# Nanobody interface review: a Curtobacterium RelE/ParE family toxin

The target was a type II toxin-antitoxin system RelE/ParE family toxin from Curtobacterium.

Target sequence: MEIDWPREFNDQLDRLEADTSPRGRRRLQLLTFMLKRLRDLEEAPVQDTAMIKRVRQSRKHLVWRVSHPYVPGVALRVICWFPPTQDRVVVALFSGDKASMGDVFYDTVGTRADRLIDHWLDETKER

Starting nanobody, numbered sequentially rather than by an antibody scheme: QVQLQESGGGLVQPGGSLRLSCAASGTRFRLLELGWYRQAPGKERELVASIFATPDPDYAESVEGRFTISRDNVKNTLYLQMNSLKPEDTAMYYCRDIIRGSWGQGTQVTVSS

Folding the sequences together gives this model.
Amino acid sequence: MEIDWPREFNDQLDRLEADTSPRGRRRLQLLTFMLKRLRDLEEAPVQDTAMIKRVRQSRKHLVWRVSHPYVPGVALRVICWFPPTQDRVVVALFSGDKASMGDVFYDTVGTRADRLIDHWLDETKER
Amino acid sequence: QVQLQESGGGLVQPGGSLRLSCAASGTRFRLLELGWYRQAPGKERELVASIFATPDPDYAESVEGRFTISRDNVKNTLYLQMNSLKPEDTAMYYCRDIIRGSWGQGTQVTVSS
Repeated sequence: MEIDWPREFNDQLDRLEADTSPRGRRRLQLLTFMLKRLRDLEEAPVQDTAMIKRVRQSRKHLVWRVSHPYVPGVALRVICWFPPTQDRVVVALFSGDKASMGDVFYDTVGTRADRLIDHWLDETKER
Repeated sequence: QVQLQESGGGLVQPGGSLRLSCAASGTRFRLLELGWYRQAPGKERELVASIFATPDPDYAESVEGRFTISRDNVKNTLYLQMNSLKPEDTAMYYCRDIIRGSWGQGTQVTVSS
């Protein structure tokens, strides 16, 4: 797969890279680990796996979440979408830390994912 | 989609030097991890060097001490300085956005005795 993302994902990357503490560097490493897992996919998922699971809260689009192996105090997730019109592309929409937010992280995930998908579609203007 | 364009390849004598460049285009893309790969005739494509957002690069053992990877985040350009070149360094050299999985088209380096 090849990864793309909406411009808003750059804002998250900028904030994460600006945190030079050991925690900030660890979070950047875990984020890139999850992105590389998406890159290494041969095809879009059709069912849940250990590290890639459906986001049930999204109703407009079929979105997925990526996790990483257990790390104390960190539970990052990447929310992603597989465009039905592009077999080799995955879109990283946003990331969040479930360890600091708990289950509240999912309360708006579907609405946020749908908005970011629309922004990505506008930015790439499928011709 | 990131577009990657390599340049700077060519023919050089053993012991010589070359500097490869990789220009990344696509104004909305942020580059996290970039790398140089090479493929010699009849061999698999292999990682030569990689660099992340921090200036702590990784090198293949066969090139460490001879090659230097660097990046210019203002120009969105990746470099590979190749010194003390050997015939074994002869290959097609590829730039990669490692995170996105995008490849350049490659530039040929030939070290001829």

All structures and effects on binding described here were computed, not measured.

## The binder's loops on the target's first strand and helices

The first candidate combined Phe29His, Ile98Asp and Arg100Phe, and its predicted binding was much weaker. In the starting design, the binder's Phe29 rested on target Asp4, the Ile98 backbone hydrogen-bonded to target Arg39, and Arg100 lay against target Ile3 and Trp5, pairing backbones with Ile3. The variant could not be placed reliably, so no single change could be blamed.

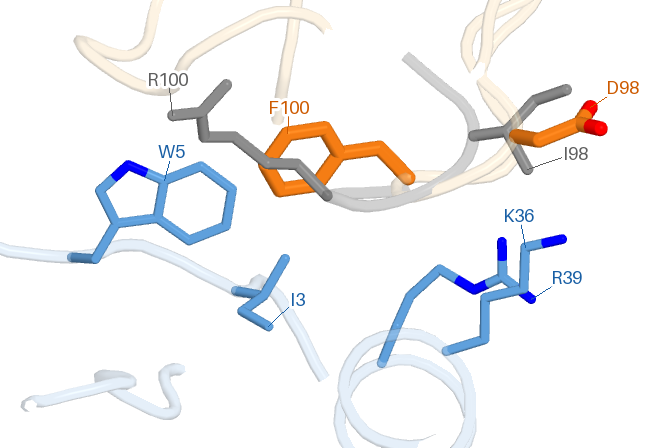
Arg100Phe and Ile98Asp near target Ile3, Trp5, Lys36 and Arg39, with old side chains in gray, new ones in orange and target residues in blue. The close-ups each come from a single predicted structure, whose polar contacts are dashed; the description keeps to bonds found in a majority of the models.

Phe52Arg, in CDR2, left predicted binding about the same. The ring had leaned on target Leu28 and Thr32, whereas arginine found no lasting partner. The binder's Leu32 picked up target Leu28, while its Arg28 lost bonds to target Asp4 and Trp5. The ring seemed dispensable, but the starting design was retained.

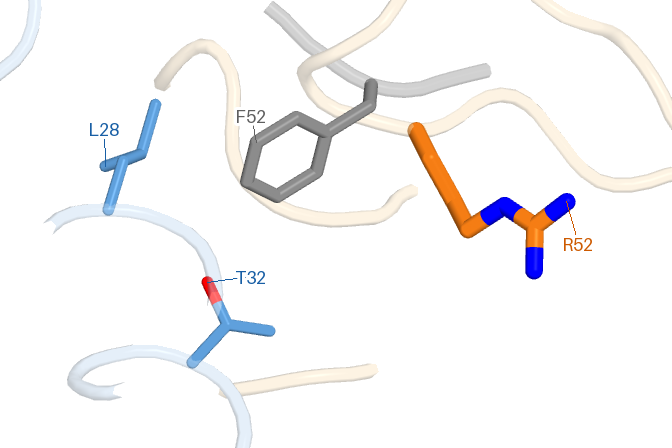
Phe52Arg beside target Leu28 and Thr32.

Together, Arg30Lys, Leu32Ile and Thr54Ser were expected to enhance affinity, and this candidate became the working design. Lys30 preserved the salt bridges to target Asp14 and Glu17 and the contact with Leu13, and also nestled against Glu17. Ile32 still met Leu13, while Ser54 gave up threonine's contact with target Arg25. The binder's Arg28 gained a hydrogen bond from its backbone to target Trp5. A closer CDR1 fit may have helped, though none of the changes was isolated.

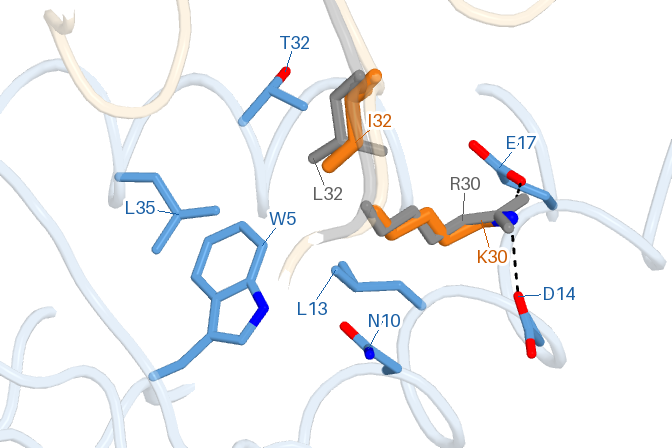
Arg30Lys and Leu32Ile with target Trp5, Leu13, Asp14 and Glu17.

With Phe52Trp, Ile98Trp and Arg100Leu, the nanobody was far less likely to bind, by the model. The old residues had reached target Leu28 and Thr32, Arg39, and Ile3 and Trp5, respectively. No dependable complex emerged to show what replaced those contacts. Crowding by the added tryptophans was one possible cause.

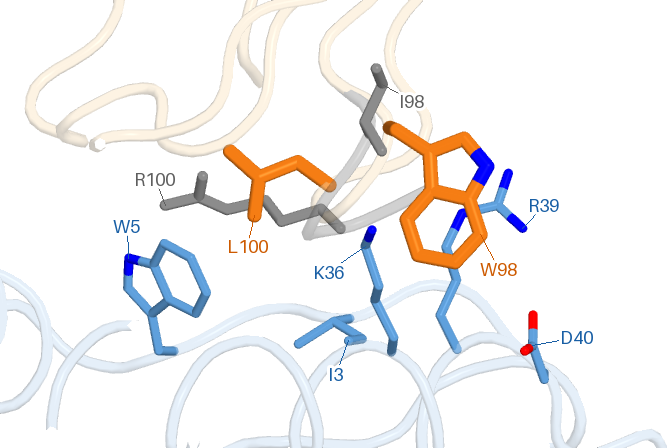
Arg100Leu and Ile98Trp near target Ile3, Trp5, Lys36 and Arg39.

Ser54Asn weakened predicted binding. Serine had no stable partner, and asparagine only grazed target Arg25. Elsewhere, the binder's Arg100 added a hydrogen bond to the target's Ile3 backbone, but the Arg28 backbone lost its bond to target Trp5. These small shifts did not clearly explain the decline.

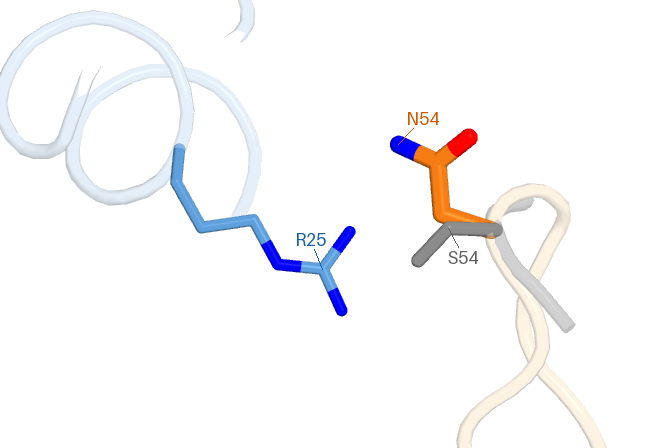
Ser54Asn beside target Arg25.

A candidate carrying Arg28Asn, Lys30Asn and Ile32Trp was expected to reduce affinity sharply. Arg28 had formed salt bridges with target Asp4 and Glu123, Lys30 with Asp14 and Glu17, and Ile32 had touched Leu13. The variant's placement was uncertain. Removing positive charges opposite this acidic surface was a plausible cause, as was the bulk of tryptophan.

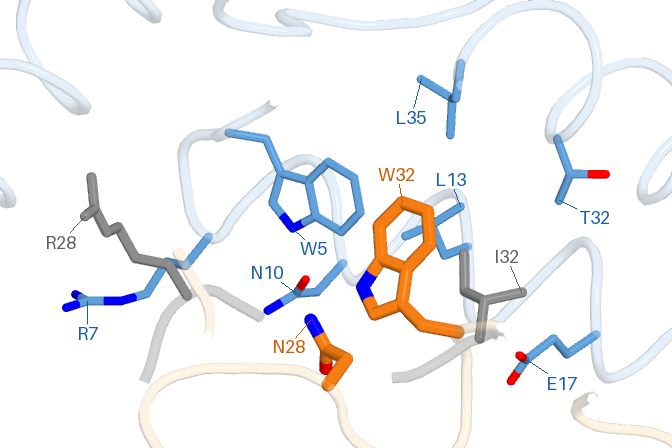
Arg28Asn and Ile32Trp, laid onto the earlier design's pose, near target Trp5, Asn10, Leu13 and Glu17.

## CDR3 and the surface around target Trp5 and Leu35

Arg100Tyr alone made predicted binding much weaker. Arginine had fitted against target Ile3 and Trp5 while its backbone bonded to Ile3, but tyrosine yielded no trustworthy arrangement. A rigid ring may have been unable to follow the path of the flexible chain.

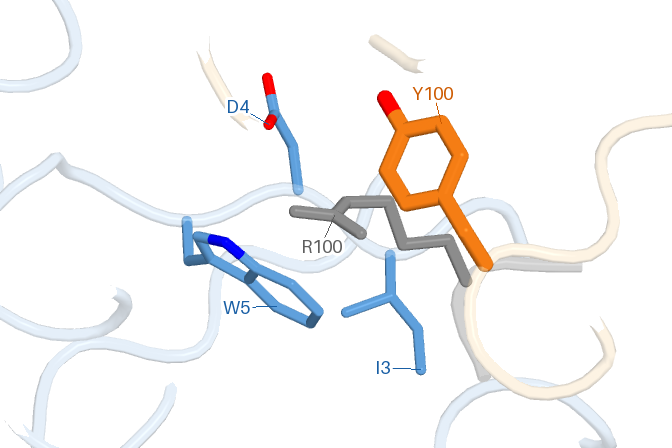
Arg100Tyr near target Ile3, Asp4 and Trp5.

Phe29Ala, Phe52Tyr and Arg100Asn together left the nanobody much less likely to bind, by the model. Ala29 lost phenylalanine's faint contact with target Asn10, and Tyr52 did not hold Leu28 or Thr32. Asn100 hydrogen-bonded to the target's Ile3 backbone but no longer covered Ile3 and Trp5. The combined loss of nonpolar contact probably mattered.

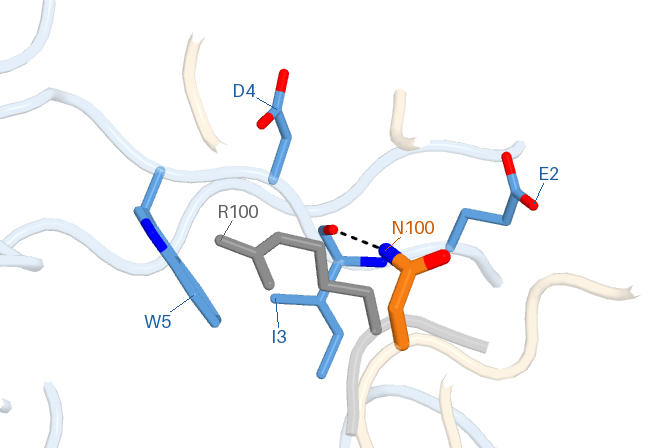
Arg100Asn with target Glu2, Ile3, Asp4 and Trp5.

For Arg100Trp, the expected result was a large drop in affinity. No credible complex replaced the one in which arginine met target Ile3 and Trp5. Together with the tyrosine result, this suggested that large aromatic side chains fitted poorly here.

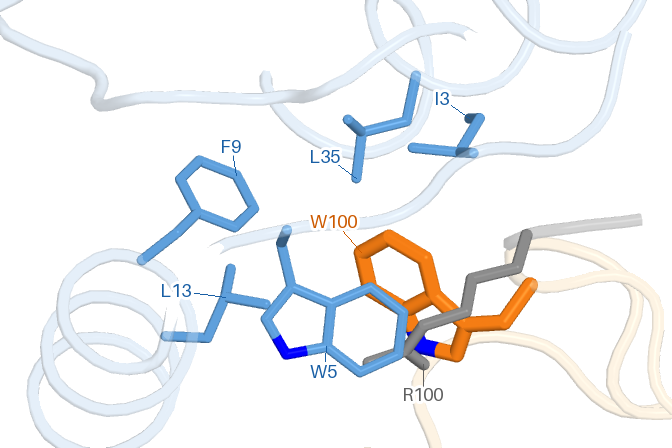
Arg100Trp near target Ile3, Trp5, Phe9, Leu13 and Leu35.

With Arg100Leu alone, predicted binding was stronger, and the change entered the working design. Leucine kept the side-chain contacts with target Ile3 and Trp5, although the backbone bond to Ile3 disappeared. The binder's Phe29 now reached target Trp5 as Ile99 left it, and Arg28 shifted from target Glu123 toward Arg127. A compact, uncharged aliphatic group probably suited this nonpolar patch. The result also cast suspicion on the tryptophans that had accompanied this leucine earlier.

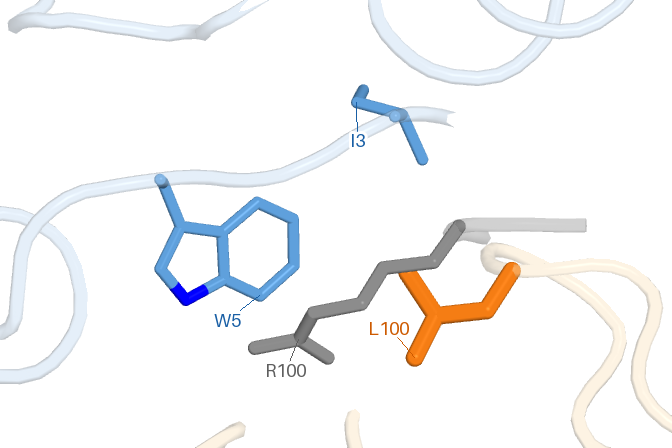
Arg100Leu against target Ile3 and Trp5.

Ile99Asp was expected to reduce affinity greatly. Isoleucine had sat against Thr32, Leu35 and Lys36 on a target helix, and with aspartate the binding mode was unresolved. Despite nearby positive residues, this site apparently needed hydrophobic contact, and burying a carboxylate there would be costly.

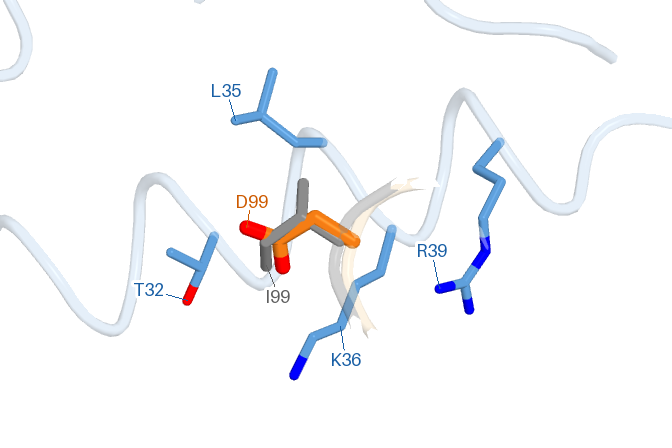
Ile99Asp, laid onto the earlier design's pose, near target Thr32, Leu35, Lys36 and Arg39.

## Across the interface, from target Asp4 to Arg25 and Arg39

The next candidate introduced Phe29Ala, Ser54Asp and Arg96Lys, and predicted binding weakened greatly. Ala29 lost the ring's contacts with target Asp4 and Trp5, and the backbones of binder Arg28 and Lys30 released target Asn10. Asp54 formed a salt bridge with target Arg25, which serine had only brushed, and Lys96 avoided arginine's close approach to the like-charged target Arg39. Those apparent electrostatic gains did not compensate, perhaps because the ring at 29 supported CDR1.

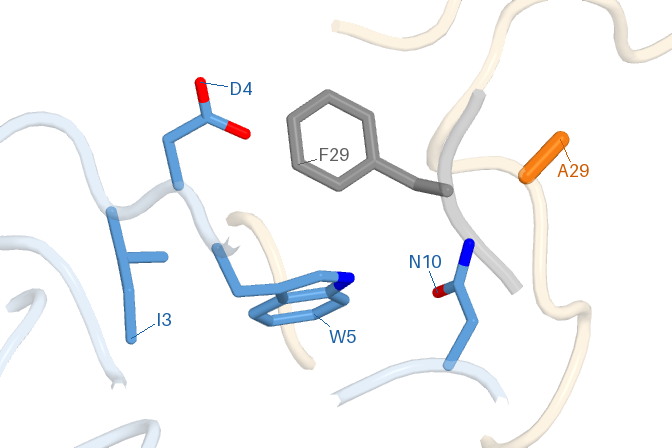
Phe29Ala beside target Ile3, Asp4, Trp5 and Asn10.

Arg28Asp, Lys30Met and Ile32Leu made binding far less likely, by the model. Arg28 had paired with target Asp4, Lys30 with Asp14 and Glu17, and Ile32 had rested on Leu13. The new contacts could not be established. Since the starting design had tolerated Leu32, the reversed charge at 28 and the lost charge at 30 were the likelier causes.

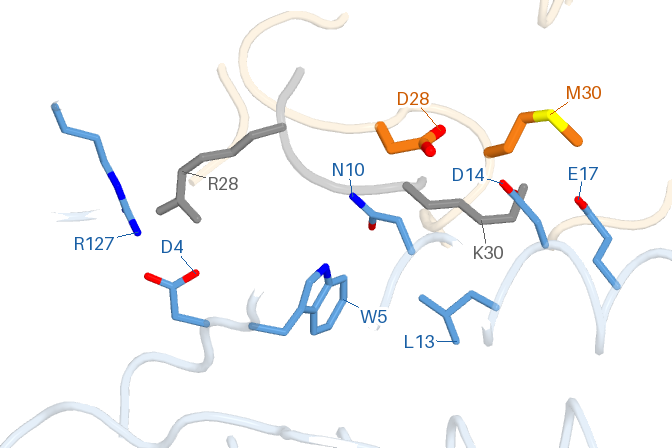
Lys30Met and Arg28Asp, laid onto the earlier design's pose, near target Asp4, Asp14, Glu17 and Arg127.

Predicted binding for Asp56Leu, Ile98Phe and Ile99Met together was much weaker. Asp56 had formed a salt bridge with target Arg25, while Ile98 and Ile99 engaged the target helix from Thr32 to Arg39. The variant had no well-defined position on the target. Either the missing salt bridge or the reshaped CDR3 could have been responsible.

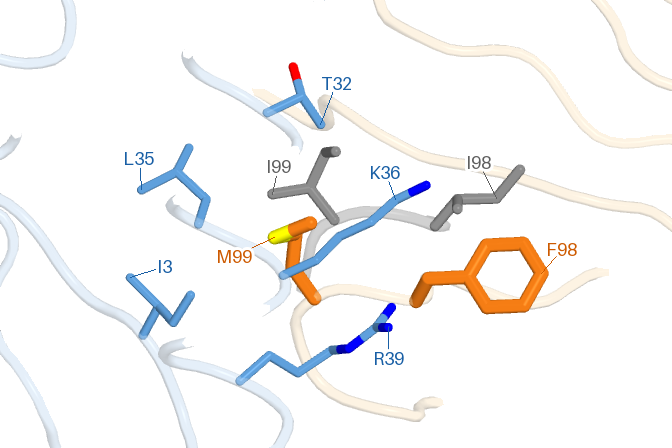
Ile99Met and Ile98Phe near target Thr32, Leu35, Lys36 and Arg39.

Phe29His had little effect on expected affinity and was not adopted. Histidine maintained the contacts with target Asp4 and Trp5 and added a hydrogen bond to Asp4, while the binder's Arg28 moved from target Arg127 back to Glu123. A more polar ring thus seemed acceptable, making this change an unlikely cause of the first candidate's decline.

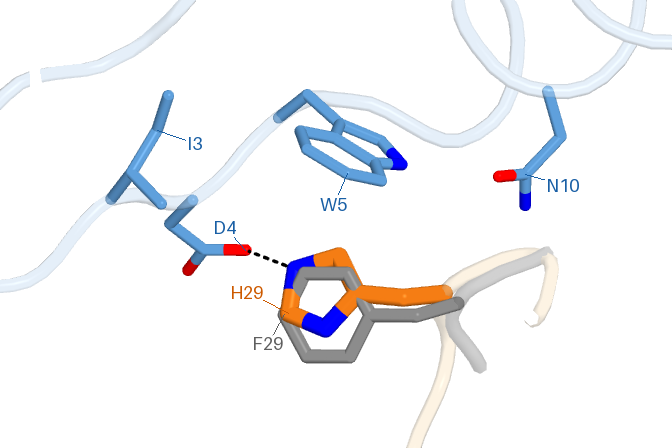
Phe29His with target Ile3, Asp4, Trp5 and Asn10.

Phe29Tyr, Phe52Met and Asp56Trp also left predicted binding essentially unchanged, and the working design stood. Tyr29 kept the ring contacts and hydrogen-bonded to target Asp4. Met52 touched target Leu28, where phenylalanine had been touching Gln29 and Thr32. Trp56 traded the Arg25 salt bridge for packing against target Arg25 and Leu28. That bridge was therefore replaceable, at least in this combination.

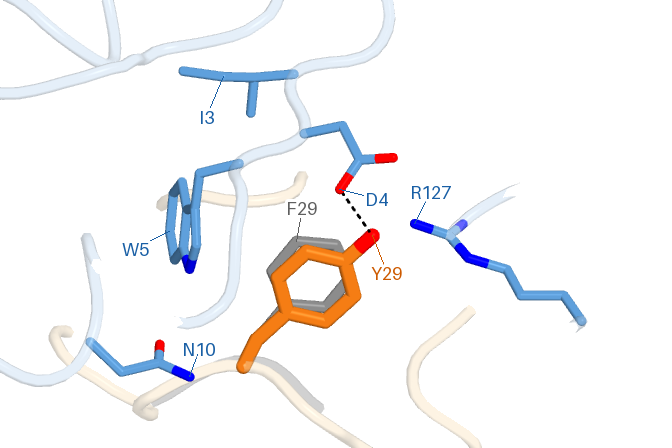
Phe29Tyr near target Asp4, Trp5, Asn10 and Arg127.

Ser54Asn, now in the design carrying Leu100, was expected to enhance affinity and was kept. Serine had only skimmed target Glu17 and Arg25, whereas asparagine hydrogen-bonded to the Glu17 backbone. The same change had weakened predicted binding alongside Arg100, when that bond did not form. Leu100 may have shifted the nanobody enough to bring the amide within reach.

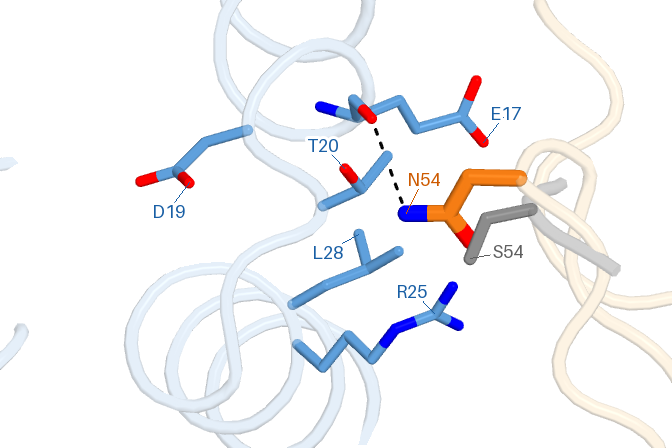
Ser54Asn near target Glu17, Thr20, Arg25 and Leu28.

## The interface as a whole

The best design carried Arg30Lys, Leu32Ile, Thr54Asn (by way of serine) and Arg100Leu. Its predicted binding was far stronger than the starting design's, and its interface was modelled with confidence.

Final sequence: QVQLQESGGGLVQPGGSLRLSCAASGTRFKLIELGWYRQAPGKERELVASIFANPDPDYAESVEGRFTISRDNVKNTLYLQMNSLKPEDTAMYYCRDIILGSWGQGTQVTVSS

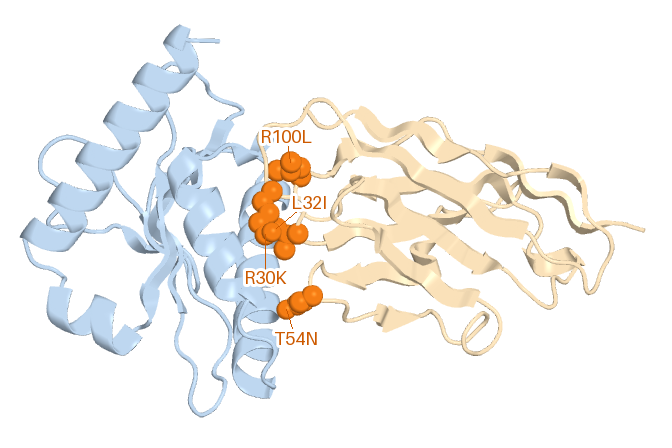
The final complex, with the target in pale blue, the binder in pale orange and side chains that differ from the start as orange spheres.

The predictions favored aliphatic residues in CDR3: the binder's Ile99 against target Thr32, Leu35 and Lys36, and Leu100 against target Trp5. Aspartate at 99 and tyrosine or tryptophan at 100 were each strongly disfavored. Ile98, whose backbone met target Arg39, looked safest left alone, although it was never changed by itself.

In CDR1, they favored positive charges at binder positions 28 and 30, facing target Asp4, Asp14 and Glu17, and an aliphatic residue at 32 against Leu13. Position 29 accepted phenylalanine, histidine or tyrosine beside target Asp4 and Trp5. Removing that ring or those charges accompanied large predicted losses, though always alongside other changes. The binder's Glu33 salt bridge to target Lys36 appeared in both the starting and final designs but went untested.

CDR2 appeared more permissive, with room for alternatives at 52 and 56. At 54, the predictions favored asparagine only with Leu100 present, when it reached the target's Glu17 backbone, so that choice should be reassessed whenever the rest of the interface changes.